Let's begin with an isoleucine on a helix of our target, the ferrous iron transporter FeoA-like domain-containing protein from Gammaproteobacteria. A phenylalanine and lysines share its helix, and an acidic stretch lies nearby.

Here is the target: MKTQNITQAFPLAMASQGEWVKIDRVVGGKNLFKRLIAMGLIEETELQVLQRQKGNGIVVARGETRLALGIGMANKIMVVPIEEN

And here is our starting antibody Fv: VH: DVQLQESGPSLVKPSQTLSLTCSVTGDLIAERWNSWIRKFPGNRLEYMGFVDYDGSIYYNPSLKSRISITRDTSKNQYYLDLNSVTTEDTATYYCANRPEKYWGQGTLVTVSA VL: DIVLTQSPATLSVTPGNSVSLSCRASQSVDLFLHWYQQKSHESPRLLIKYAKFLESGIPSRFSGSGSGTDFTLSINSVETEDFGMYFCQQSDDLPPTFGGGTKLEIK

In silico complex, binder last:
């Protein structure tokens, strides 16, 4: 059954500046996942996209912490939109 | 909301195949790690196996000659078959997904002559 | 298989007091250790993921700590709804395995 109640996740790299998102899952190997755990970027982590950098990646806020993510990493973090905090 | 529901027989005779279905709503099984876990009398939990989001399948070696996990993404269901059951397979069977965040309510399967 | 040893097997506590539950792994599981609560006739409920991250919707009185082989689940000011079974589970190596559980009961 395909309904409007199922929200499709999309890569963090595709999120708009200012958008609030929540990490749905990470696609990739265990080594990437360990790096993201160390950065506190795990399932259900809420982020706000602060800026998009031409050709290089994305800056996000995790609470009071700002994180710069390269485009390769941001493409492997799948997110869903959420309402502003 | 994500909901999982196990369905199948509550009583199975020894030597038969135990077959269970997990029906999932509120999420797509093709994008998740979908697992089967059972709880024996006495509170021992055993991870039986999973099907990953890319379709890769893992079976616990303790069960690998008897277990089969399959899925039907068009029905958003995945399945457990456990062959050649004995009374030692009496347990509450759970389906779970994500990493194991969402669980079904569990179904008690009794194996008895 | 990685063996997870939970202690104590039973923990009696008066509501309002704080407790700590132990899970020890037979080999390092890094941060891939998760905590579940299971009340009678209910499904397991994920409390803590990756040793220390509180799952959404879980009260802040629950916290987790540890890495490698020694892990602790702490409950500050235990409430009556907290009584039940607590299991740790590792996901570092296959098969994923569970501890034998700690029963938290009213003193």
């Amino acid at each position: 059954m395909k309904t409007q109640n199922i929200t499709q996740a999309f890569p963090l790299a595709m999120a708009s500046q200012g958008e609030w998102v929540k990490i749905d899952r990470v696609v990739g190997g265990k080594n990437l996942f360990k790096r993201l755990i160390a950065m506190g970027l795990i399932e259900e982590t809420e982020l706000q996209v602060l800026q998009r950098q031409k050709g290089n990646g994305i800056v996000v806020a995790r609470g009071e912490t700002r994180l710069a993510l390269g485009i390769g990493m941001a493409n492997k973090i799948m997110v869903v939109p959420i309402e502003e905090n | 909301d994500v909901q999982l529901q196990e369905s199948g027989p509550s009583l199975v005779k020894p030597s038969q195949t135990l077959s269970l279905t997990c029906s999932v709503t509120g999420d797509l099984i093709a994008e998740r790690w979908n697992s089967w876990i059972r709880k024996f009398p006495g509170n021992r939990l055993e991870y039986m196996g999973f099907v990953d989001y890319d379709g890769s399948i893992y079976y616990n070696p303790s069960l690998k000659s008897r277990i089969s996990i399959t899925r039907d993404t068009s029905k958003n269901q995945y399945y457990l078959d456990l062959n050649s059951v004995t009374t030692e397979d009496t347990a509450t069977y759970y389906c779970a997904n994500r990493p194991e965040k969402y669980w079904g309510q569990g179904t008690l399967v009794t194996v008895s002559a | 298989d990685i063996v997870l040893t939970q202690s104590p097997a039973t923990l009696s506590v008066t509501p309002g007091n704080s407790v700590s539950l132990s899970c020890r792994a037979s080999q390092s599981v890094d941060l891939f250790l998760h905590w579940y609560q299971q009340k009678s006739h209910e499904s397991p409920r994920l409390l803590i993921k990756y040793a220390k991250f509180l799952e959404s919707g879980i009260p802040s009185r629950f916290s987790g700590s540890g890495s490698g082989t020694d892990f602790t689940l702490s409950i500050n000011s235990v409430e009556t709804e907290d009584f039940g079974m607590y299991f740790c589970q590792q996901s570092d190596d296959l098969p994923p395995t569970f501890g034998g559980g700690t029963k938290l009961e009213i003193k």

Every structure and binding effect we discuss is computed, not measured. Antibody residues carry H: or L: for the heavy or light chain, target residues have no prefix, and numbering is sequential along each chain.

Our isoleucine is I37. Light-chain aromatics cover it, along with F33 and I42, while the heavy chain offers positive charges to D24 and E44. Each candidate is built on, and compared with, the best so far: the working design.

## Candidate 1: L:D92F

The swap L:D92F gives a predicted affinity loss. In CDR-L3, the aspartate holds K30 through a salt bridge and a backbone hydrogen bond. Phenylalanine cannot pair with that charge, which may matter, but the new complex is too uncertain to inspect.

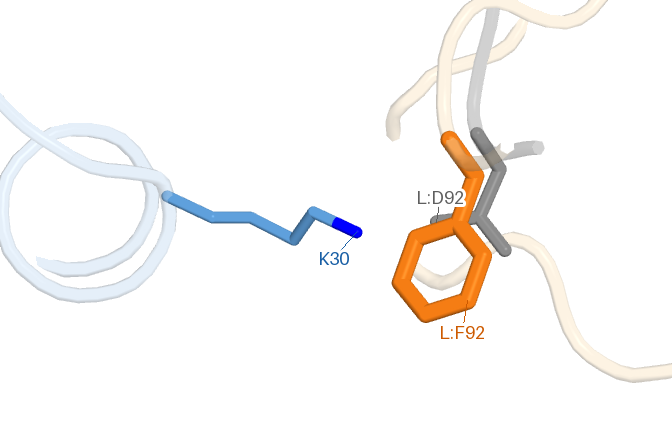
L:D92F beside K30, with the old side chain gray, the new one orange and the target blue. In every panel, a dashed line is a polar contact in that particular model; the discussion ignores those that don't recur across predictions.

## Candidate 2: H:R32Y, L:K49L

The modelled outcome of H:R32Y with L:K49L is a less stable complex. The CDR-H1 arginine pairs with D24, while the framework lysine lies against I42 and hydrogen-bonds to the E43 backbone. Both charges disappear, but without a reliable structure we cannot say what replaces those contacts.

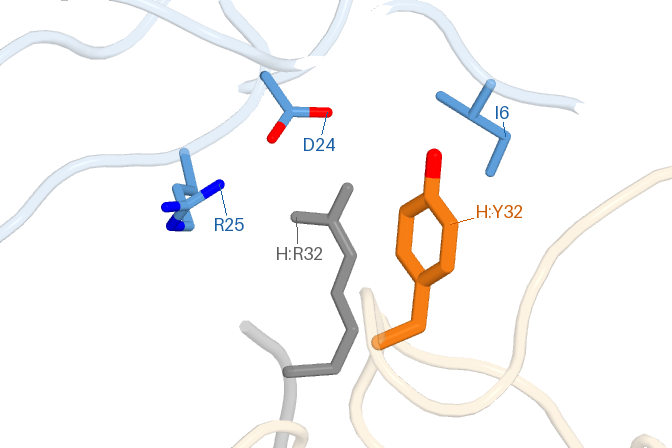
H:R32Y with I6, D24 and R25.

## Candidate 3: L:D30W, L:E55S

According to the prediction, the L:D30W, L:E55S variant binds far better than the working design. In CDR-L1, a salt bridge to K34 gives way to tryptophan packing against K34 and I37. Remember that lysine has a long hydrocarbon stem on which a ring can rest. In CDR-L2, serine removes a glutamate that grazes E44, perhaps easing repulsion. Either swap could contribute, and we keep both.

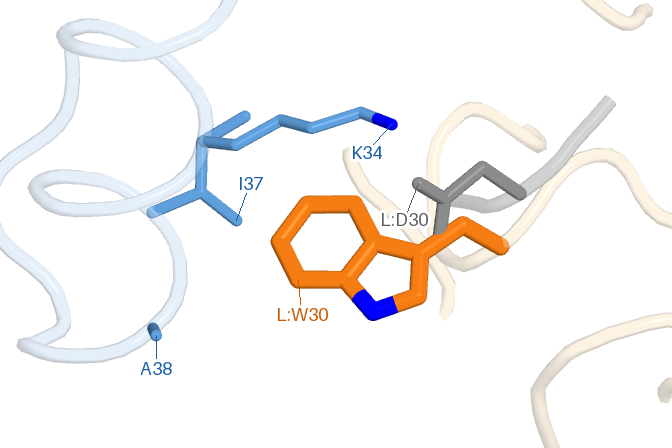
L:D30W with K34, I37 and A38.

## Candidate 4: H:P99K

Consider H:P99K, which is expected to improve binding. The CDR-H3 proline rests on E43, whereas lysine only brushes E43 and F33. Elsewhere, H:E31 no longer sits close to the like-charged D24. A better charge balance is plausible, though the direct contacts explain little. The lysine stays.

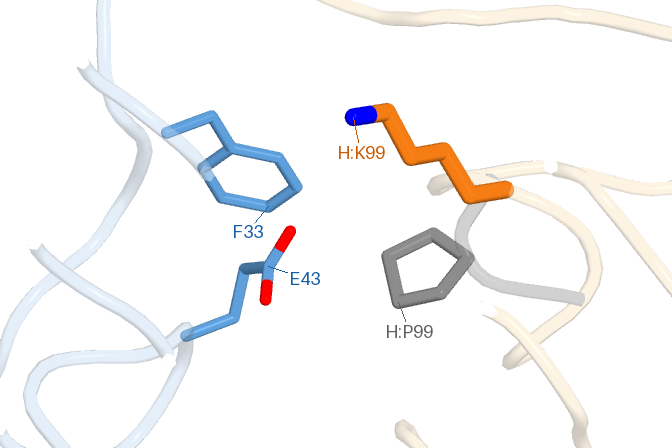
H:P99K with F33 and E43.

## Candidate 5: H:K101R, L:D92F

Here's the takeaway for H:K101R with L:D92F: predicted binding deteriorates sharply. In CDR-H3, arginine keeps the E44 salt bridge and adds packing, though L:S56 loses a hydrogen bond there. Phenylalanine retains the backbone bond to K30 but trades the salt bridge for packing. L:D93 now pairs with K30, perhaps an inadequate substitute. We set this pair aside.

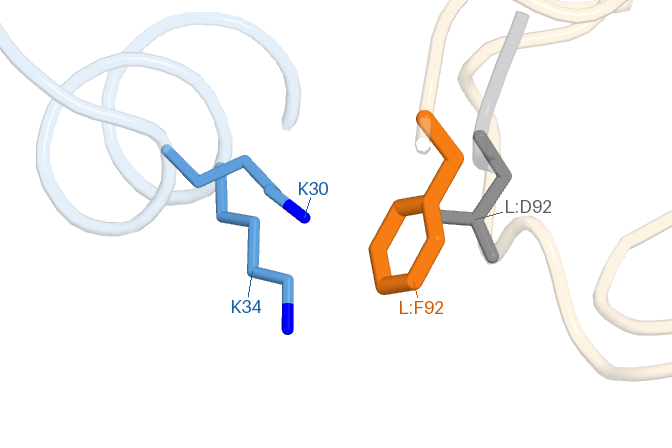
L:D92F with K30 and K34.

## Candidate 6: H:W33E, H:E100L, H:K101R

Together, H:W33E, H:E100L and H:K101R give a predicted affinity gain. The first two positions have no lasting target contact, before or after. Arginine again adds packing to the E44 salt bridge. Around it, H:K99 now pairs with E43 and H:R98 renews its starting bridge to D24, while H:Y53 leaves V27 and L:S56 loses a hydrogen bond to E44.

Removing a glutamate from CDR-H3 may help the loop engage the target's acids, but we cannot separate the swaps. All three go forward.

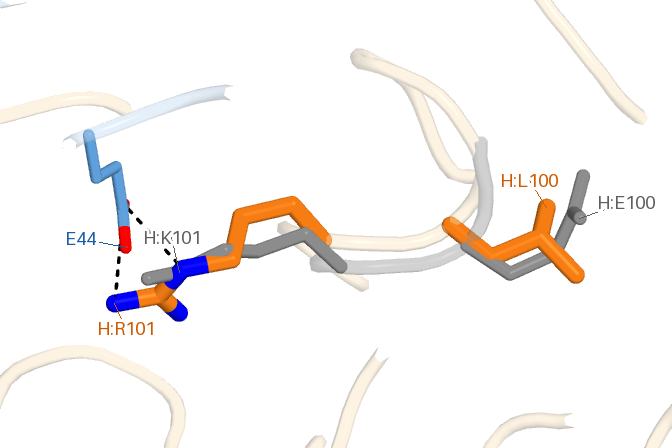
H:K101R and H:E100L with E44.

## Candidate 7: L:L31S, L:F32N

The computed outcome of L:L31S with L:F32N is a strongly destabilized complex. In CDR-L1, leucine presses on I37 and phenylalanine spans K30, F33, K34 and I37. Their small, polar replacements hardly reach the helix, and L:W30 loses I37 too. Lost hydrophobic cover is the likely cost.

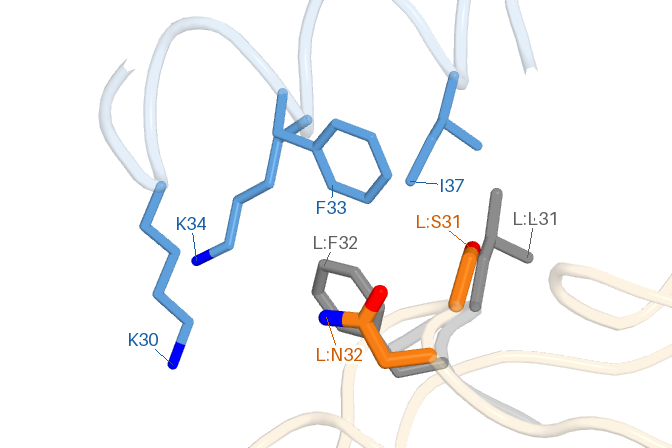
L:F32N and L:L31S with K30, F33, K34 and I37.

## Candidate 8: H:R101K, L:K49R, L:S56V

By prediction, the H:R101K, L:K49R, L:S56V variant binds about as well as the working design. H:K101 preserves the E44 contacts. L:R49 keeps I42 but drops the bonds to E43 and E44. Valine in CDR-L2 exchanges a backbone hydrogen bond to E44 for packing, and H:K99 settles against E43. Gains may offset losses; the working design stays.

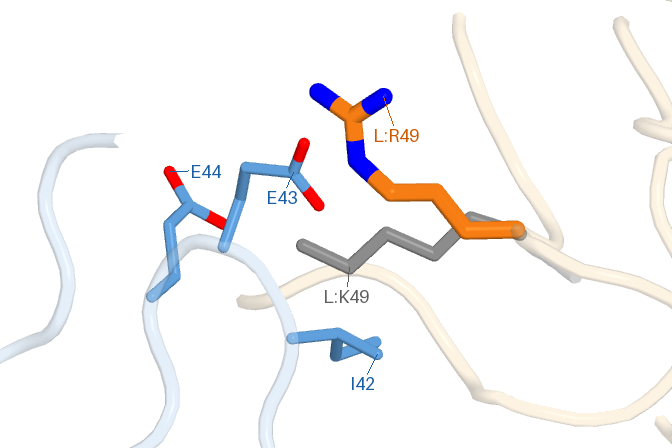
L:K49R with I42, E43 and E44.

## Candidate 9: H:D27A, H:R32H, H:Y102R

Now consider H:D27A, H:R32H and H:Y102R, which together greatly worsen modelled binding. H:A27, like the aspartate, merely skims I6. Histidine hydrogen-bonds to D24 and packs against D24 and R25, but lacks arginine's salt bridge. H:R102 gains a bridge to E44 as H:K99 loses its own to E43. Where the charges pair may matter more than adding contacts.

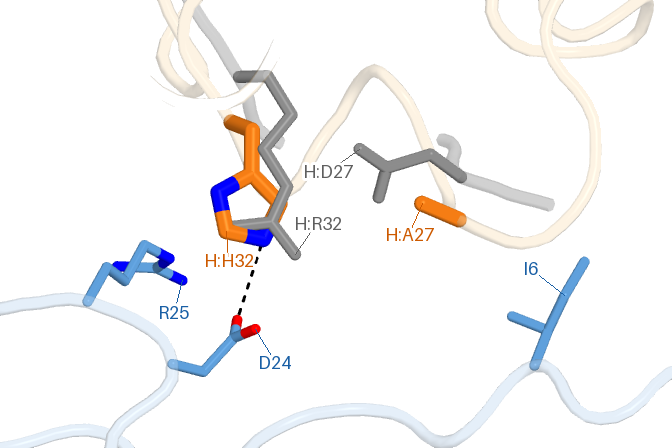
H:R32H and H:D27A with I6, D24 and R25.

## Candidate 10: H:Y102K, L:S55F

The takeaway for H:Y102K with L:S55F: computed binding falls steeply. Both old residues just graze E44; phenylalanine does likewise, and lysine finds no steady partner. That explains little, so the damage may be indirect: H:L28 leaves I6, H:R98 loses D24, and L:S56 loses its backbone bond to E44.

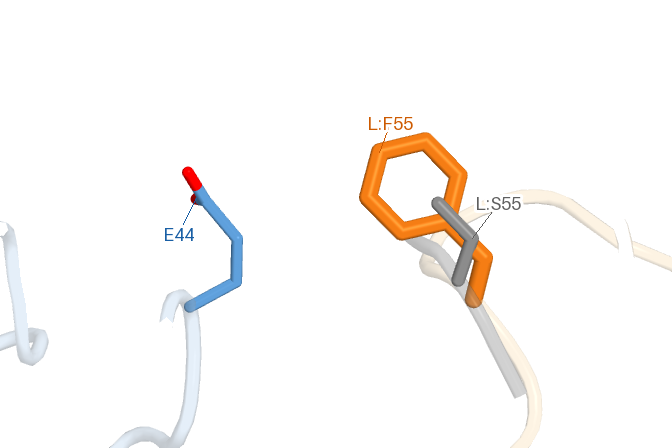
L:S55F with E44.

## Candidate 11: H:R32Y, H:R101Y, L:Y50F

Combining H:R32Y, H:R101Y and L:Y50F brings a large predicted affinity loss. H:Y32 hydrogen-bonds to D24 and H:Y101 rests on E43, but the arginines' bridges to D24 and E44 vanish, as does H:K99's to E43. In CDR-L2, L:F50 keeps F33, I37 and I42 but, lacking the hydroxyl, lets go of E43. The target's acids seem poorly served all round.

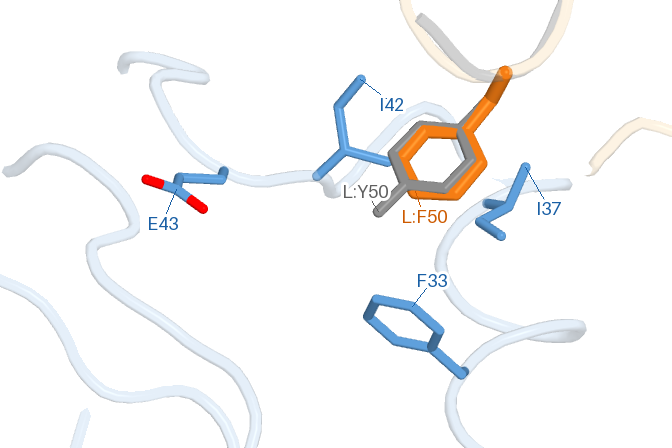
L:Y50F with F33, I37, I42 and E43.

## Candidate 12: H:R98T, L:W30D

For H:R98T with L:W30D, the modelled outcome is a much less stable complex. Threonine gives up the D24 salt bridge and has no settled contact. Aspartate restores the original bridge to K34 but abandons I37. That recovered charge pair apparently cannot cover the combined losses.

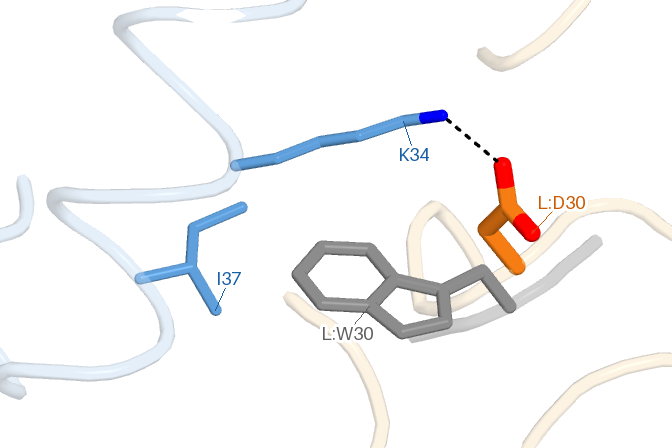
L:W30D with K34 and I37.

## Candidate 13: H:G26R, H:R101Y, L:W30K

The prediction has the H:G26R, H:R101Y, L:W30K variant binding far worse than the working design. H:R26, like glycine, scarcely meets I6. H:Y101 packs against E43 and E44 and hydrogen-bonds to E43, but forfeits the salt bridge. L:K30 keeps K34, loses I37 and brings positive charge near the target's K30, probably adding repulsion.

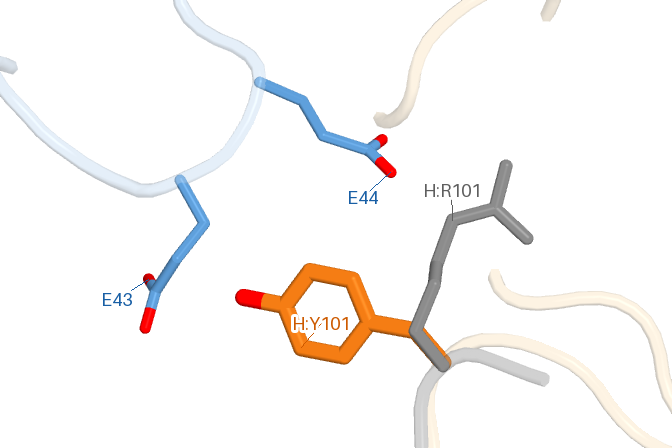
H:R101Y with E43 and E44.

## Candidate 14: L:S56Y

Consider L:S56Y, which is expected to leave binding about the same. Serine's backbone hydrogen bond to E44 gives way to glancing contact with E44 and E46. As in candidate 8, that bond looks dispensable. We stay with serine.

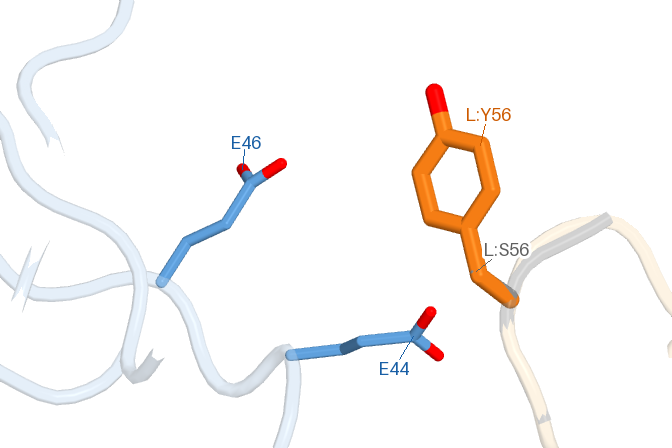
L:S56Y with E44 and E46.

## Candidate 15: H:G26Y, H:R32Q, L:Y50W

Here's the takeaway for H:G26Y, H:R32Q and L:Y50W: predicted binding weakens greatly. The glycine lies at the edge, near Q4 and I6. Glutamine lacks the charge that pairs with D24, and tryptophan might crowd tyrosine's place among F33, I37, I42 and E43. This is conjecture, since no dependable binding arrangement emerges.

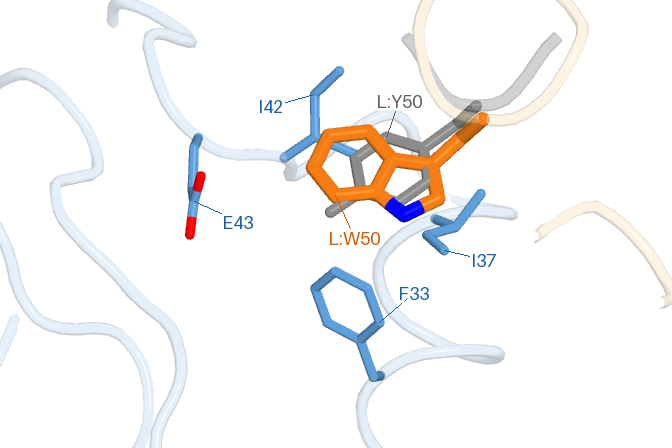
L:Y50W with F33, I37, I42 and E43.

## Candidate 16: H:L28W, L:W30Y, L:K49F

With H:L28W, L:W30Y and L:K49F, we get a large loss in predicted affinity. H:W28 still meets I6. L:Y30 holds K34 but misses I37, and L:F49 keeps I42 without lysine's bonds to E43 and E44. H:K99 also loses its E43 bridge, and L:Y50 slips off F33. Aromatic character alone seems insufficient.

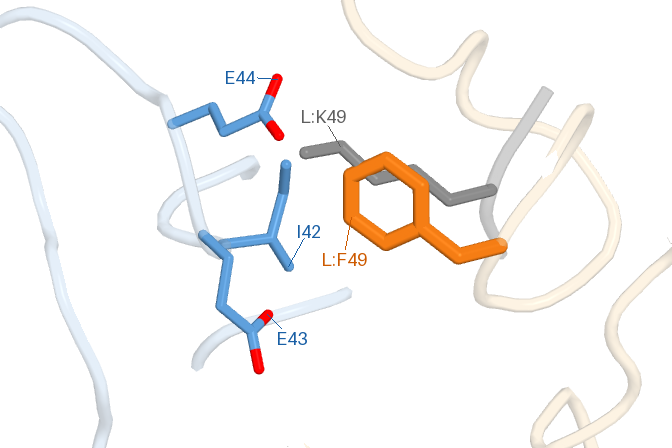
L:K49F with I42, E43 and E44.

## Candidate 17: L:W30V

The computed outcome of L:W30V is a greatly destabilized complex. Valine is hydrophobic and still touches K34, but no longer reaches I37. This swap stands alone, so it isolates the tryptophan's importance, most likely as a ring broad enough to span both residues.

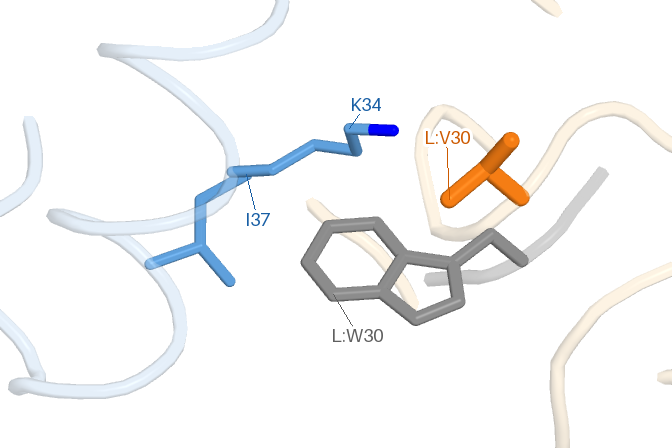
L:W30V with K34 and I37.

## What this target wants

Our best design is candidate 6, predicted to bind far better than the start, with a confidently modelled interface. It carries H:W33E, H:P99K, H:E100L, H:K101R, L:D30W and L:E55S.

Here is its sequence: VH: DVQLQESGPSLVKPSQTLSLTCSVTGDLIAERENSWIRKFPGNRLEYMGFVDYDGSIYYNPSLKSRISITRDTSKNQYYLDLNSVTTEDTATYYCANRKLRYWGQGTLVTVSA VL: DIVLTQSPATLSVTPGNSVSLSCRASQSVWLFLHWYQQKSHESPRLLIKYAKFLSSGIPSRFSGSGSGTDFTLSINSVETEDFGMYFCQQSDDLPPTFGGGTKLEIK

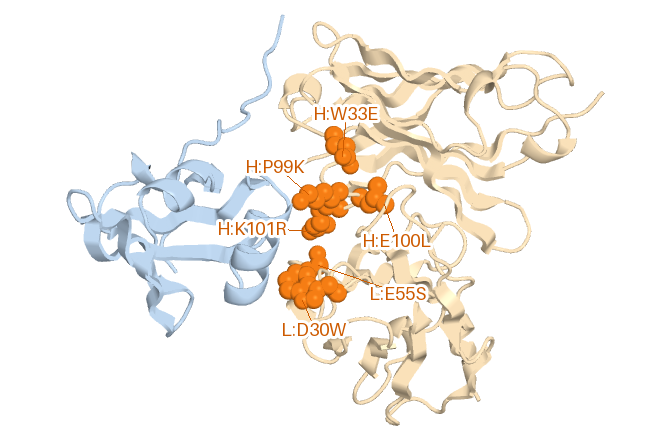
The final complex, with the target pale blue, the binder pale orange and changed side chains as orange spheres.

So what do the predictions favor? Over the target's helix and adjoining loop, they favor broad hydrophobic cover: L:W30, L:L31, L:F32 and L:Y50 around I37, with the untested L:F53 on G40 and I42. The evidence is cleanest for the tryptophan.

Around that patch, they favor complementary charges: H:R32 and H:R98 for D24, H:K99 for E43, H:R101 and L:K49 for E44, and L:D92 for K30. Much of this rests on combined swaps, so individual contributions remain uncertain. L:S56 appears tolerant, and lysine may serve in place of H:R101.

They argue against shrinking the side chains over I37, against trading those surrounding salt bridges for neutral rings, and against assuming that extra positive charge helps wherever it goes.